The target was a DUF2795 domain-containing protein from Pseudonocardiaceae.

Target sequence: MRELPVPLMGDRTSAGGRAGYYRAMTVNPIQVQKFLSGVDYPATKDDIVDTAQAQGADDDLLEVLRNLPMDQFDSPNDVSEAIGKLNDQ

Starting minibinder sequence: PKISVEELERIYEENRDSRDAFGEALAKRAGAKSKKRIMNYSLVANIYMIFGPEMGIEFLQEVQASQ

Modelled complex:
């Protein structure tokens, strides 16, 4: 593995690692849908969050769901679309 | 019948004007008859168009492996 030349990071020993500190942490829509596999649509945001929590979603994912811009979801597609809108911010 | 990555991309190009048309074409190509299977292919199309082809391909492969 070759190290990339970085002007200010001369003590790193591996390729740049993951992008763990970027402001725009990309939510993985596949993982979201896995945690929502038990949801009966149409569903409210509370239904979505409660289901994800019961399925074992971590606090970061639950916070994403709580911040979705609508309260009513008619299908899993609506959830993916809402997540896409958050990533566009 | 399983949809190859090449077929997914072709079906996308044929239906790029409508997310619904793309999902319906995938479900039809797969022979999906149940509401659950049809919704899975609708979701593949949705993820492909919103999050890009790499994510859409990954979800397609996961859906097909789980059936």
């Amino acid at each position: 593995m070759r190290e990339l030349p970085v002007p200010l990071m001369g003590d790193r020993t591996s390729a740049g690692g993951r992008a763990g500190y970027y402001r725009a942490m990309t939510v993985n829509p596949i993982q979201v849908q896995k945690f929502l596999s038990g949801v009966d649509y149409p569903a409210t945001k509370d239904d979505i969050v409660d289901t994800a929590q019961a399925q074992g979603a971590d606090d970061d994912l639950l916070e994403v769901l709580r911040n979705l811009p609508m309260d009513q979801f008619d299908s899993p597609n609506d959830v993916s679309e809402a997540i896409g809108k958050l990533n566009d911010q | 019948p399983k949809i190859s990555v090449e077929e997914l991309e072709r079906i996308y190009e044929e239906n790029r004007d409508s997310r619904d048309a793309f999902g319906e074409a995938l479900a039809k190509r797969a022979g999906a008859k149940s509401k659950k299977r049809i919704m899975n292919y609708s979701l593949v199309a949705n993820i492909y168009m919103i999050f890009g082809p790499e994510m859409g391909i990954e979800f397609l492969q996961e859906v097909q492996a789980s059936q």

Every structure and outcome described here came from computational prediction, and binding was never measured.

The first variant, L43A, made the modelled interaction much stronger. Leucine in the binder's third helix had rested against target Q33, P76 and N77, whereas alanine only grazed P76 and N77. Binder F59 meanwhile gained a contact with target Q33. The leucine may have been too bulky for this spot, so that trimming it let the neighbouring residues settle against the target. This variant became the best design so far.

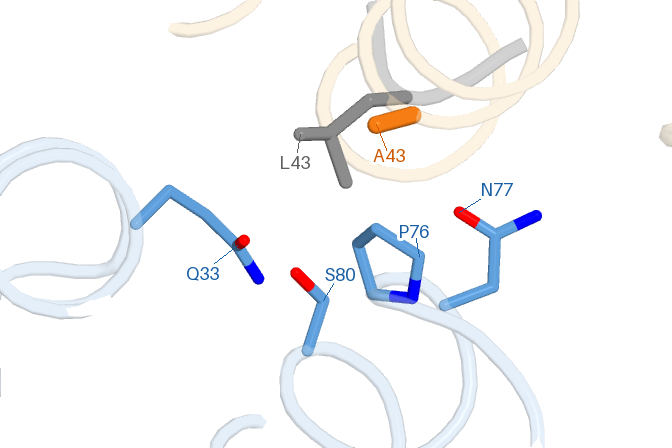
L43A beside target Q33, P76, N77 and S80, with the old side chain in gray, the new one in orange and target residues in blue. These views use one predicted model apiece and draw its polar contacts as dashes; some don't hold up in repeat predictions, and the text doesn't count them.

With K36R+F59Y added, the modelled interaction grew stronger. Binder K36 had made no lasting contact, but arginine formed a hydrogen bond to the backbone of target V39 and a salt bridge with D40. Its broad, positively charged tip suits a loop that offers both backbone oxygens and an acid. Tyrosine at binder position 59 lay against target I30 and Q33, as phenylalanine had. The new contacts suggest a role for arginine, although the edits were not separated. Both were carried forward with A43.

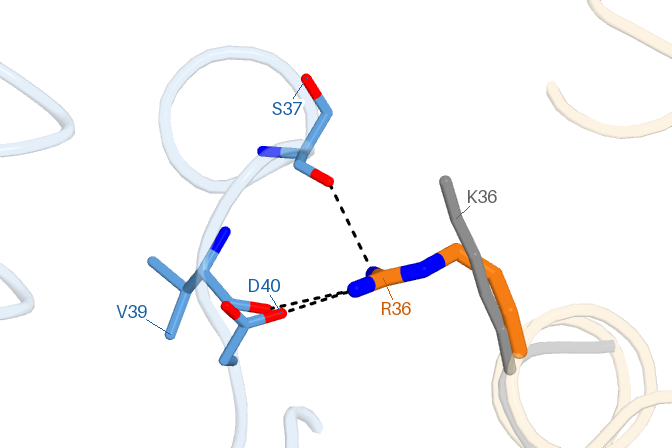
K36R with target S37, V39 and D40.

F51K+E58D left the modelled interaction much weaker, and the binder could not be placed with confidence. Binder F51 had covered target P29, S80, I83 and G84, and E58 had leaned on I30. Lysine put a charge in place of a ring on a largely nonpolar patch, while aspartate shortened the reach toward I30. Either could have contributed, and neither was kept.

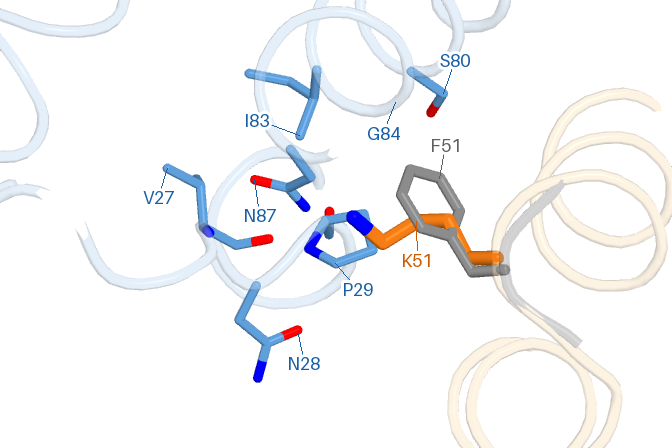
F51K, laid onto the earlier design's pose, with target V27, N28, P29, S80, I83, G84 and N87.

The modelled interaction was also much weaker with A43E+I47W, which gave no reliable binding arrangement. Binder A43 had only brushed target P76 and N77, and I47 had just reached P29, Q33 and S80. Such light contacts need not mean spare room, and a charged glutamate and a large indole ring probably overfilled the space. The pair was dropped.

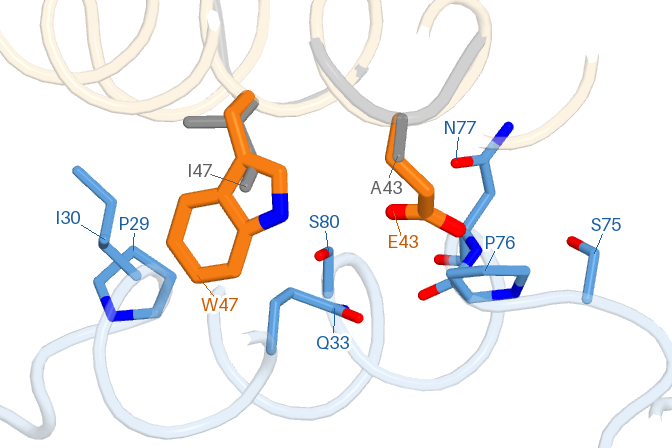
I47W and A43E, laid onto the earlier design's pose, with target P29, I30, Q33, S75, P76, N77 and S80.

R19E+N46R+M55W weakened the modelled interaction greatly. Binder position 19 traded its salt bridge with target E81 for a hydrogen bond to N77. R46 gave up asparagine's hydrogen bond to E81, bonding instead to target Q33 and lying along P76, N77 and S80. W55 added target N28 to methionine's contacts with P29 and I30.

The binder shifted, bringing its A43 against target Q33 and its I50 against S80. However, binder R36 lost its hold on target V39 and D40, and binder M39 came away from target Y41. The larger side chains may have bought their new contacts by displacing the binder, and the variant was set aside.

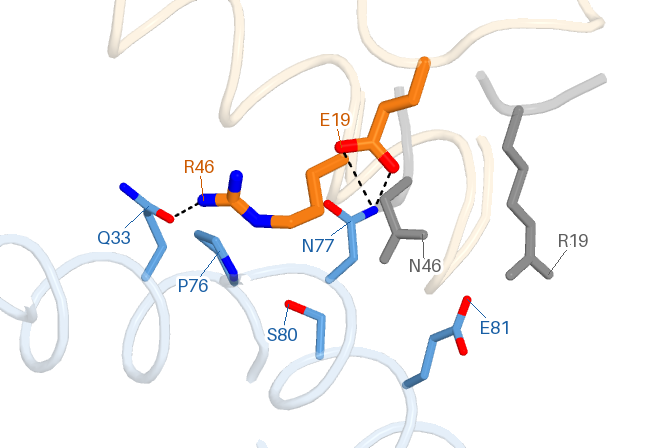
N46R and R19E with target Q33, P76, N77, S80 and E81.

Restoring two starting residues with A43L+Y59F made the modelled interaction much weaker. Leucine again pressed against target Q33, P76 and N77, while F59 touched I30 but not Q33. Binder R36 lost its bonds to target V39 and D40, and binder M39 lost target Y41. This fitted the idea that bulk at position 43 holds the rest of the binder away, though the ring at 59 changed too. A43 and Y59 stayed.

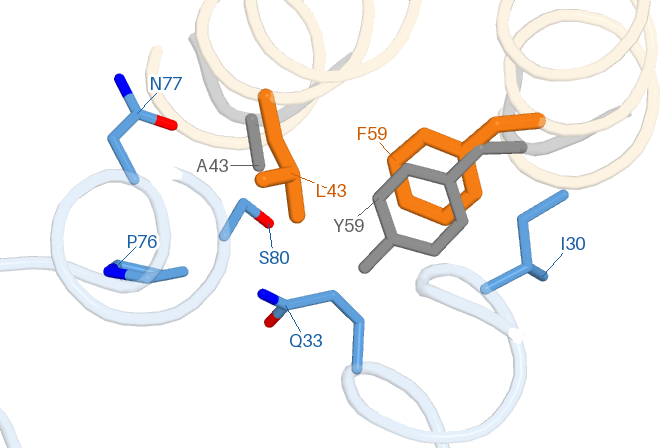
A43L and Y59F with target I30, Q33, P76, N77 and S80.

For I47L+E58L+E62V, the modelled interaction fell sharply and the binder's position became uncertain. Valine could not replace the salt bridge from binder E62 to target K34. Leucine at 58 changed the side chain resting on target I30, and leucine at 47 moved a branch point close to target P29, Q33 and S80. The more hydrophobic surface was rejected, with no single edit identifiable as the cause.

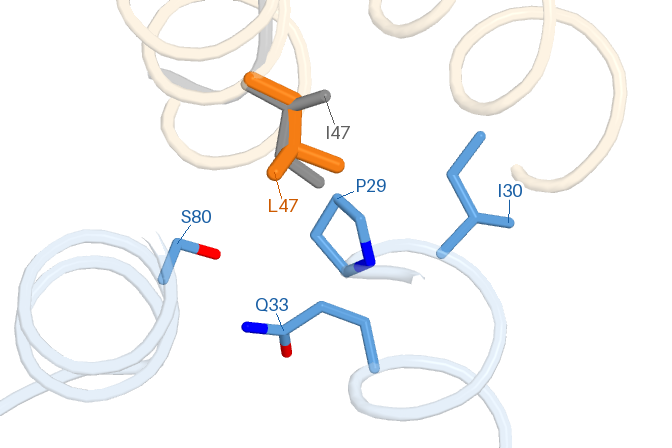
I47L, laid onto the earlier design's pose, with target P29, I30, Q33 and S80.

F51Y+E58Q gave a much weaker modelled interaction and was not adopted. Binder Y51 still met target P29 and G84 and made hydrogen bonds to the backbone of S80 and G84, but lacked phenylalanine's close fit against S80 and I83. Binder Q58 kept the contact with target I30. Farther away, binder R36 lost its hydrogen bond to target V39. Accommodating the hydroxyl may have disturbed the fit, although the loss of charge at 58 could also have mattered.

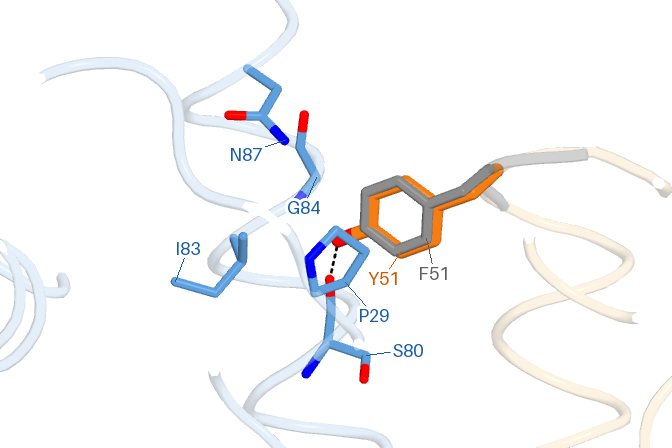
F51Y with target P29, S80, I83, G84 and N87.

Under R37E+I50N+F51Y the modelled interaction became far weaker, with no dependable placement of the binder. Binder R37 had no persistent target contact, so any effect of reversing its charge was probably indirect. Asparagine at 50 removed the hydrophobic side chain that had lain against target E81, right beside the altered ring at 51. Their effects could not be told apart, and all were discarded.

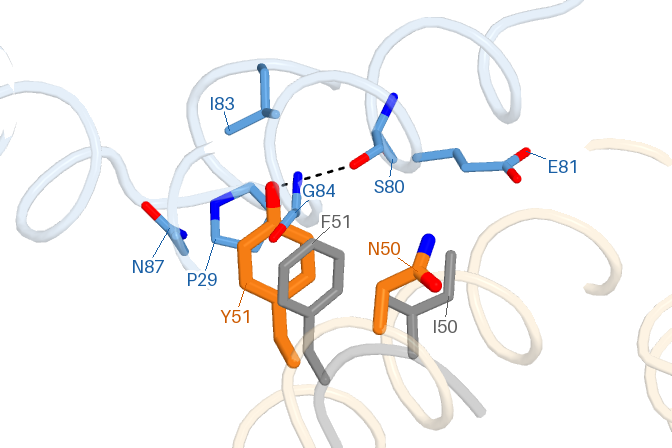
F51Y and I50N with target P29, S80, E81, I83, G84 and N87.

I47D+E58L+Y59M likewise weakened the modelled interaction greatly and left the complex poorly defined. Aspartate brought a charge to the binder position near target P29, Q33 and S80, where it might have been shielded from water without a partner. Methionine removed the ring that had covered target I30 and Q33, and leucine replaced the neighbouring glutamate. The best design so far was unchanged.

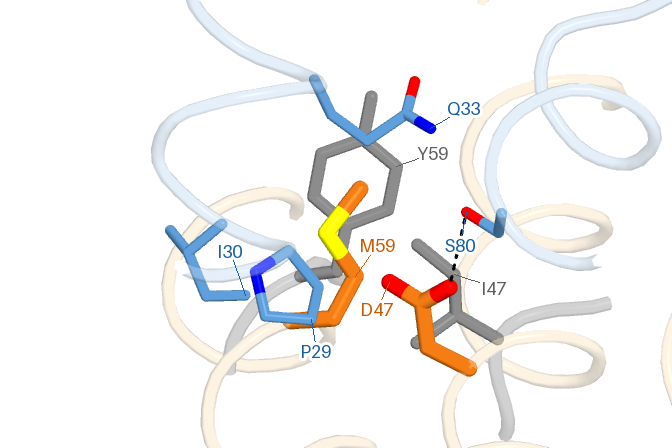
Y59M and I47D with target P29, I30, Q33 and S80.

A much weaker modelled interaction followed R36H+A43R. The shorter, mostly neutral histidine kept neither of arginine's bonds to target V39 and D40. Binder R43 reached target Q33 and P76, and binder I50 picked up S80. In exchange, binder M39 lost target Y41, Y59 lost Q33, and E62 no longer nestled against K34. A large residue at 43 again seemed to cost contacts elsewhere, though its effect was mixed with that of histidine. Neither edit was retained.

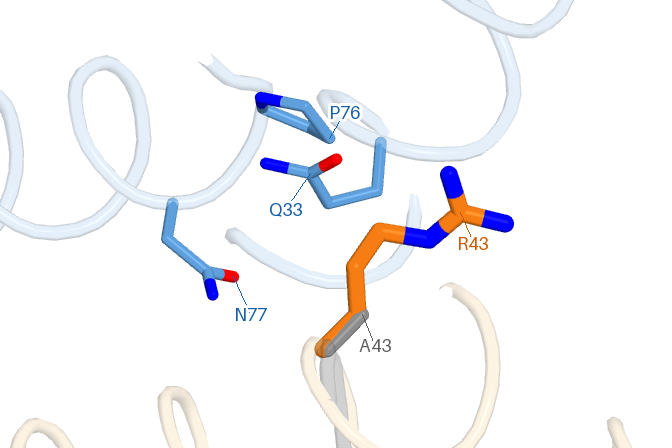
A43R with target Q33, P76 and N77, the old binder laid onto the new pose.

F51Y on its own made the modelled interaction much weaker. The ring still sat against target P29, S80 and G84 and gained backbone hydrogen bonds to S80 and G84. It lost I83, however, and binder M39 lost target Y41. In this sequence the new bonds apparently did not make up for the altered fit, so the best design so far kept F51.

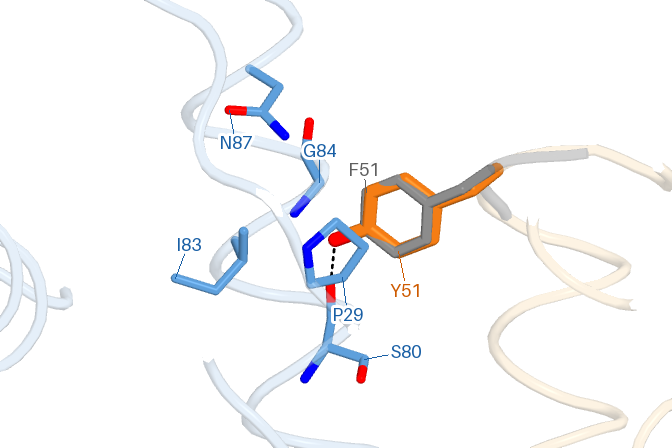
F51Y as a lone edit, with target P29, S80, I83, G84 and N87.

The single edit I47V was enough to weaken the modelled interaction greatly, leaving the binder without a trustworthy position. Valine is just one carbon smaller than isoleucine, which had only skimmed target P29, Q33 and S80. Those faint contacts did not explain so large an effect. The exact shape of isoleucine may have filled a small gap or supported the binder's own fold, and I47 was kept.

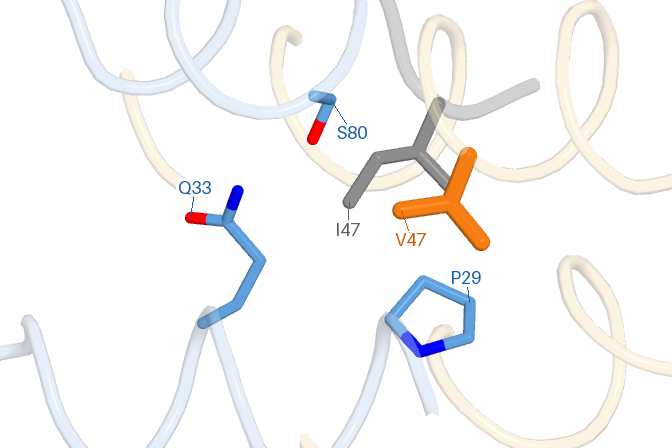
I47V with target P29, Q33 and S80.

With F51D alone, the modelled interaction was far weaker and no convincing complex emerged. Aspartate removed the binder's aromatic cover from target P29, S80, I83 and G84. A short, charged side chain presumably could neither fill this patch nor shed its water cheaply there. The edit was rejected.

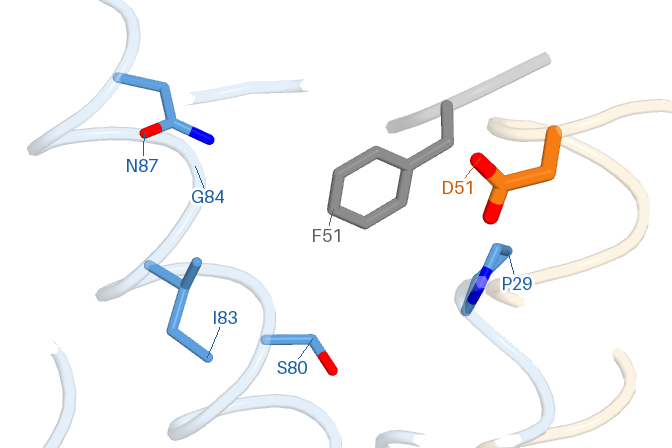
F51D with target P29, S80, I83, G84 and N87.

S42G+I50K+Y59W also made the modelled interaction much weaker, and the binder's placement was unreliable. Glycine removed the hydroxyl with which binder S42 had bonded to target N77, and it tends to loosen helices. Lysine at 50 might have paired with target E81, but it replaced a nonpolar contact there, while tryptophan enlarged the ring beside target I30 and Q33. Any of these could have been responsible, and none was carried forward.

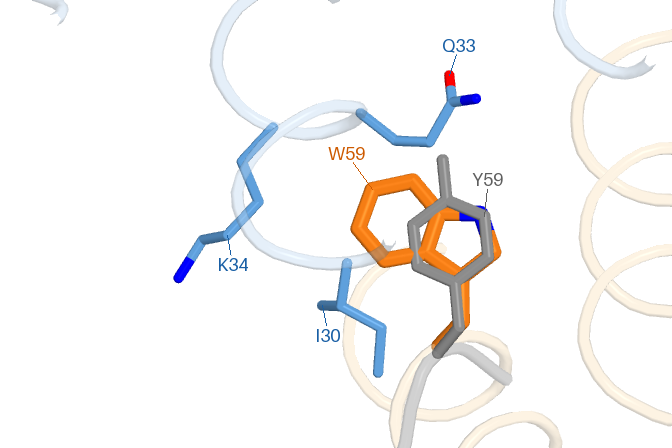
Y59W with target I30, Q33 and K34.

R19E+M39E+F51Y made the modelled interaction stronger. Binder Y51 again lay against target P29, S80 and G84, with backbone hydrogen bonds to S80 and G84. Binder E39 kept methionine's contact with target P76 but not with Y41, and binder K35 gained a hydrogen bond to the Y41 backbone. Binder E19 lost the salt bridge to target E81 and left like charges close together, normally a penalty.

Since F51Y alone had been much weaker in the model, the gain depended on one or both of its companion edits. Perhaps the new K35 bond steadied an arrangement that suited tyrosine. All three edits entered the best design so far.

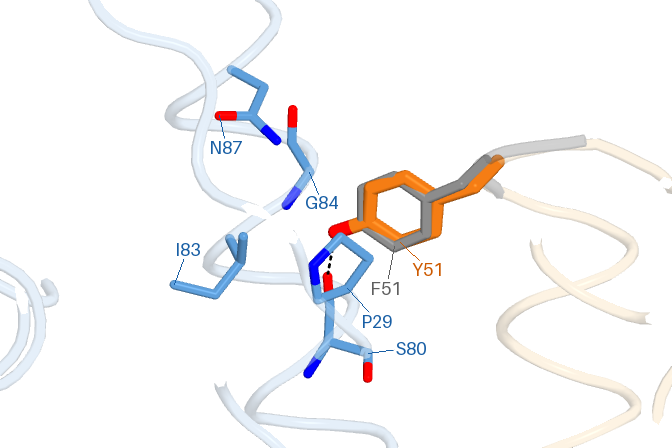
F51Y, made together with R19E and M39E, beside target P29, S80, I83, G84 and N87.

From that design, N46K+Y51D produced a much weaker modelled interaction and no well-defined complex. Binder N46 had fitted against target N77 and hydrogen-bonded to E81, a geometry that the longer lysine might not reproduce despite its complementary charge. Aspartate at 51 removed the ring from target P29, S80 and G84, and had already been damaging by itself, so the effect of lysine remained unclear. Both edits were dropped.

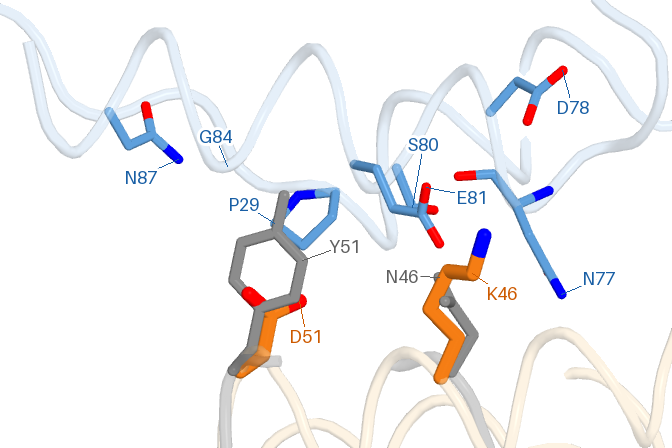
Y51D and N46K, laid onto the earlier design's pose, with target P29, N77, D78, S80, E81, G84 and N87.

The modelled interaction weakened greatly with S42L+Y51W+E62Q, for which the binder could not be positioned reliably. Leucine could not make serine's hydrogen bond to target N77, and glutamine lacked the charge for a salt bridge with target K34. Tryptophan kept binder position 51 aromatic but was bulkier and had no hydroxyl for the target's S80 and G84 backbone. With several polar links removed together, none could be singled out, and the variant was set aside.

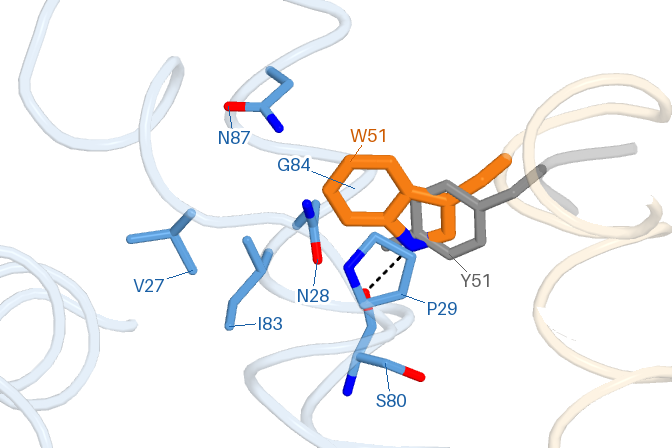
Y51W with target V27, N28, P29, S80, I83, G84 and N87.

E39R made the modelled interaction much weaker and was not kept. Arginine touched target P76 just as glutamate had, but binder K35 lost its hydrogen bond to the backbone of target Y41. That bond had been absent with methionine too. Glutamate may have helped to position K35, which lies one helical turn away, whereas arginine would tend to repel it.

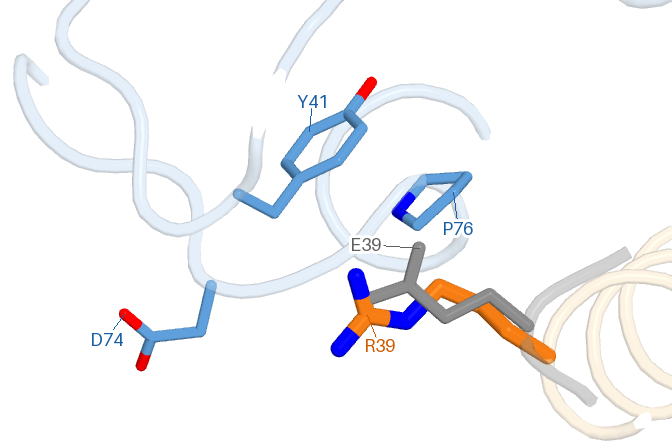
E39R with target Y41, D74 and P76.

The best design overall was the R19E+M39E+F51Y variant, which also carried L43A+K36R+F59Y. Its modelled interaction was much stronger than that of the starting design, and its interface was predicted with confidence.

Final sequence: PKISVEELERIYEENRDSEDAFGEALAKRAGAKSKRRIENYSAVANIYMIYGPEMGIEYLQEVQASQ

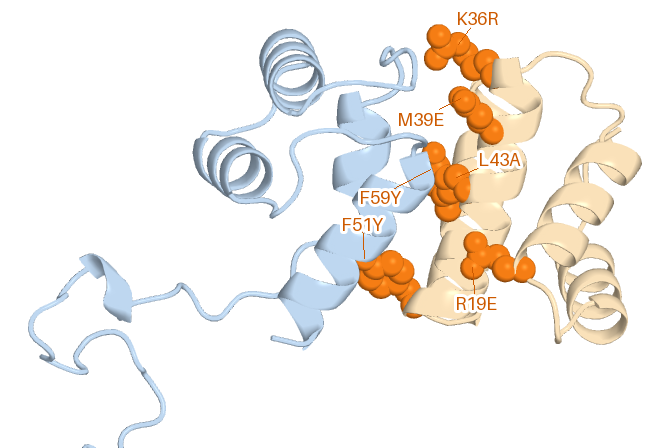
The whole final complex, with the target in pale blue, the binder in pale orange and side chains that differ from the start as orange spheres.

For this target, the predictions favored a close fit along the binder's third and fourth helices. They favored a small alanine at binder position 43, near target P76 and N77, and isoleucine at 47, where even valine was poorly tolerated. Position 51 called for an aromatic ring over target P29, S80 and G84: phenylalanine, or tyrosine when accompanied by E19 and E39. Around target I30 and Q33, the favored design held binder M55, E58 and Y59, and it set binder I50 against target E81.

Among polar contacts, the predictions favored binder R36 reaching the backbone of target S37 and V39 and the acid of D40, and binder K35 bonding to target Y41, with glutamate at 39 beside it. Binder S42 and N46 supplied short hydrogen-bonding side chains for target N77 and E81, and binder E62 paired with target K34, though these were only changed alongside other edits. The predictions argued against bulk at 43, reshaping 47, a charge at 51 and arginine at 39, and against counting on a new contact that comes at the cost of the fit elsewhere.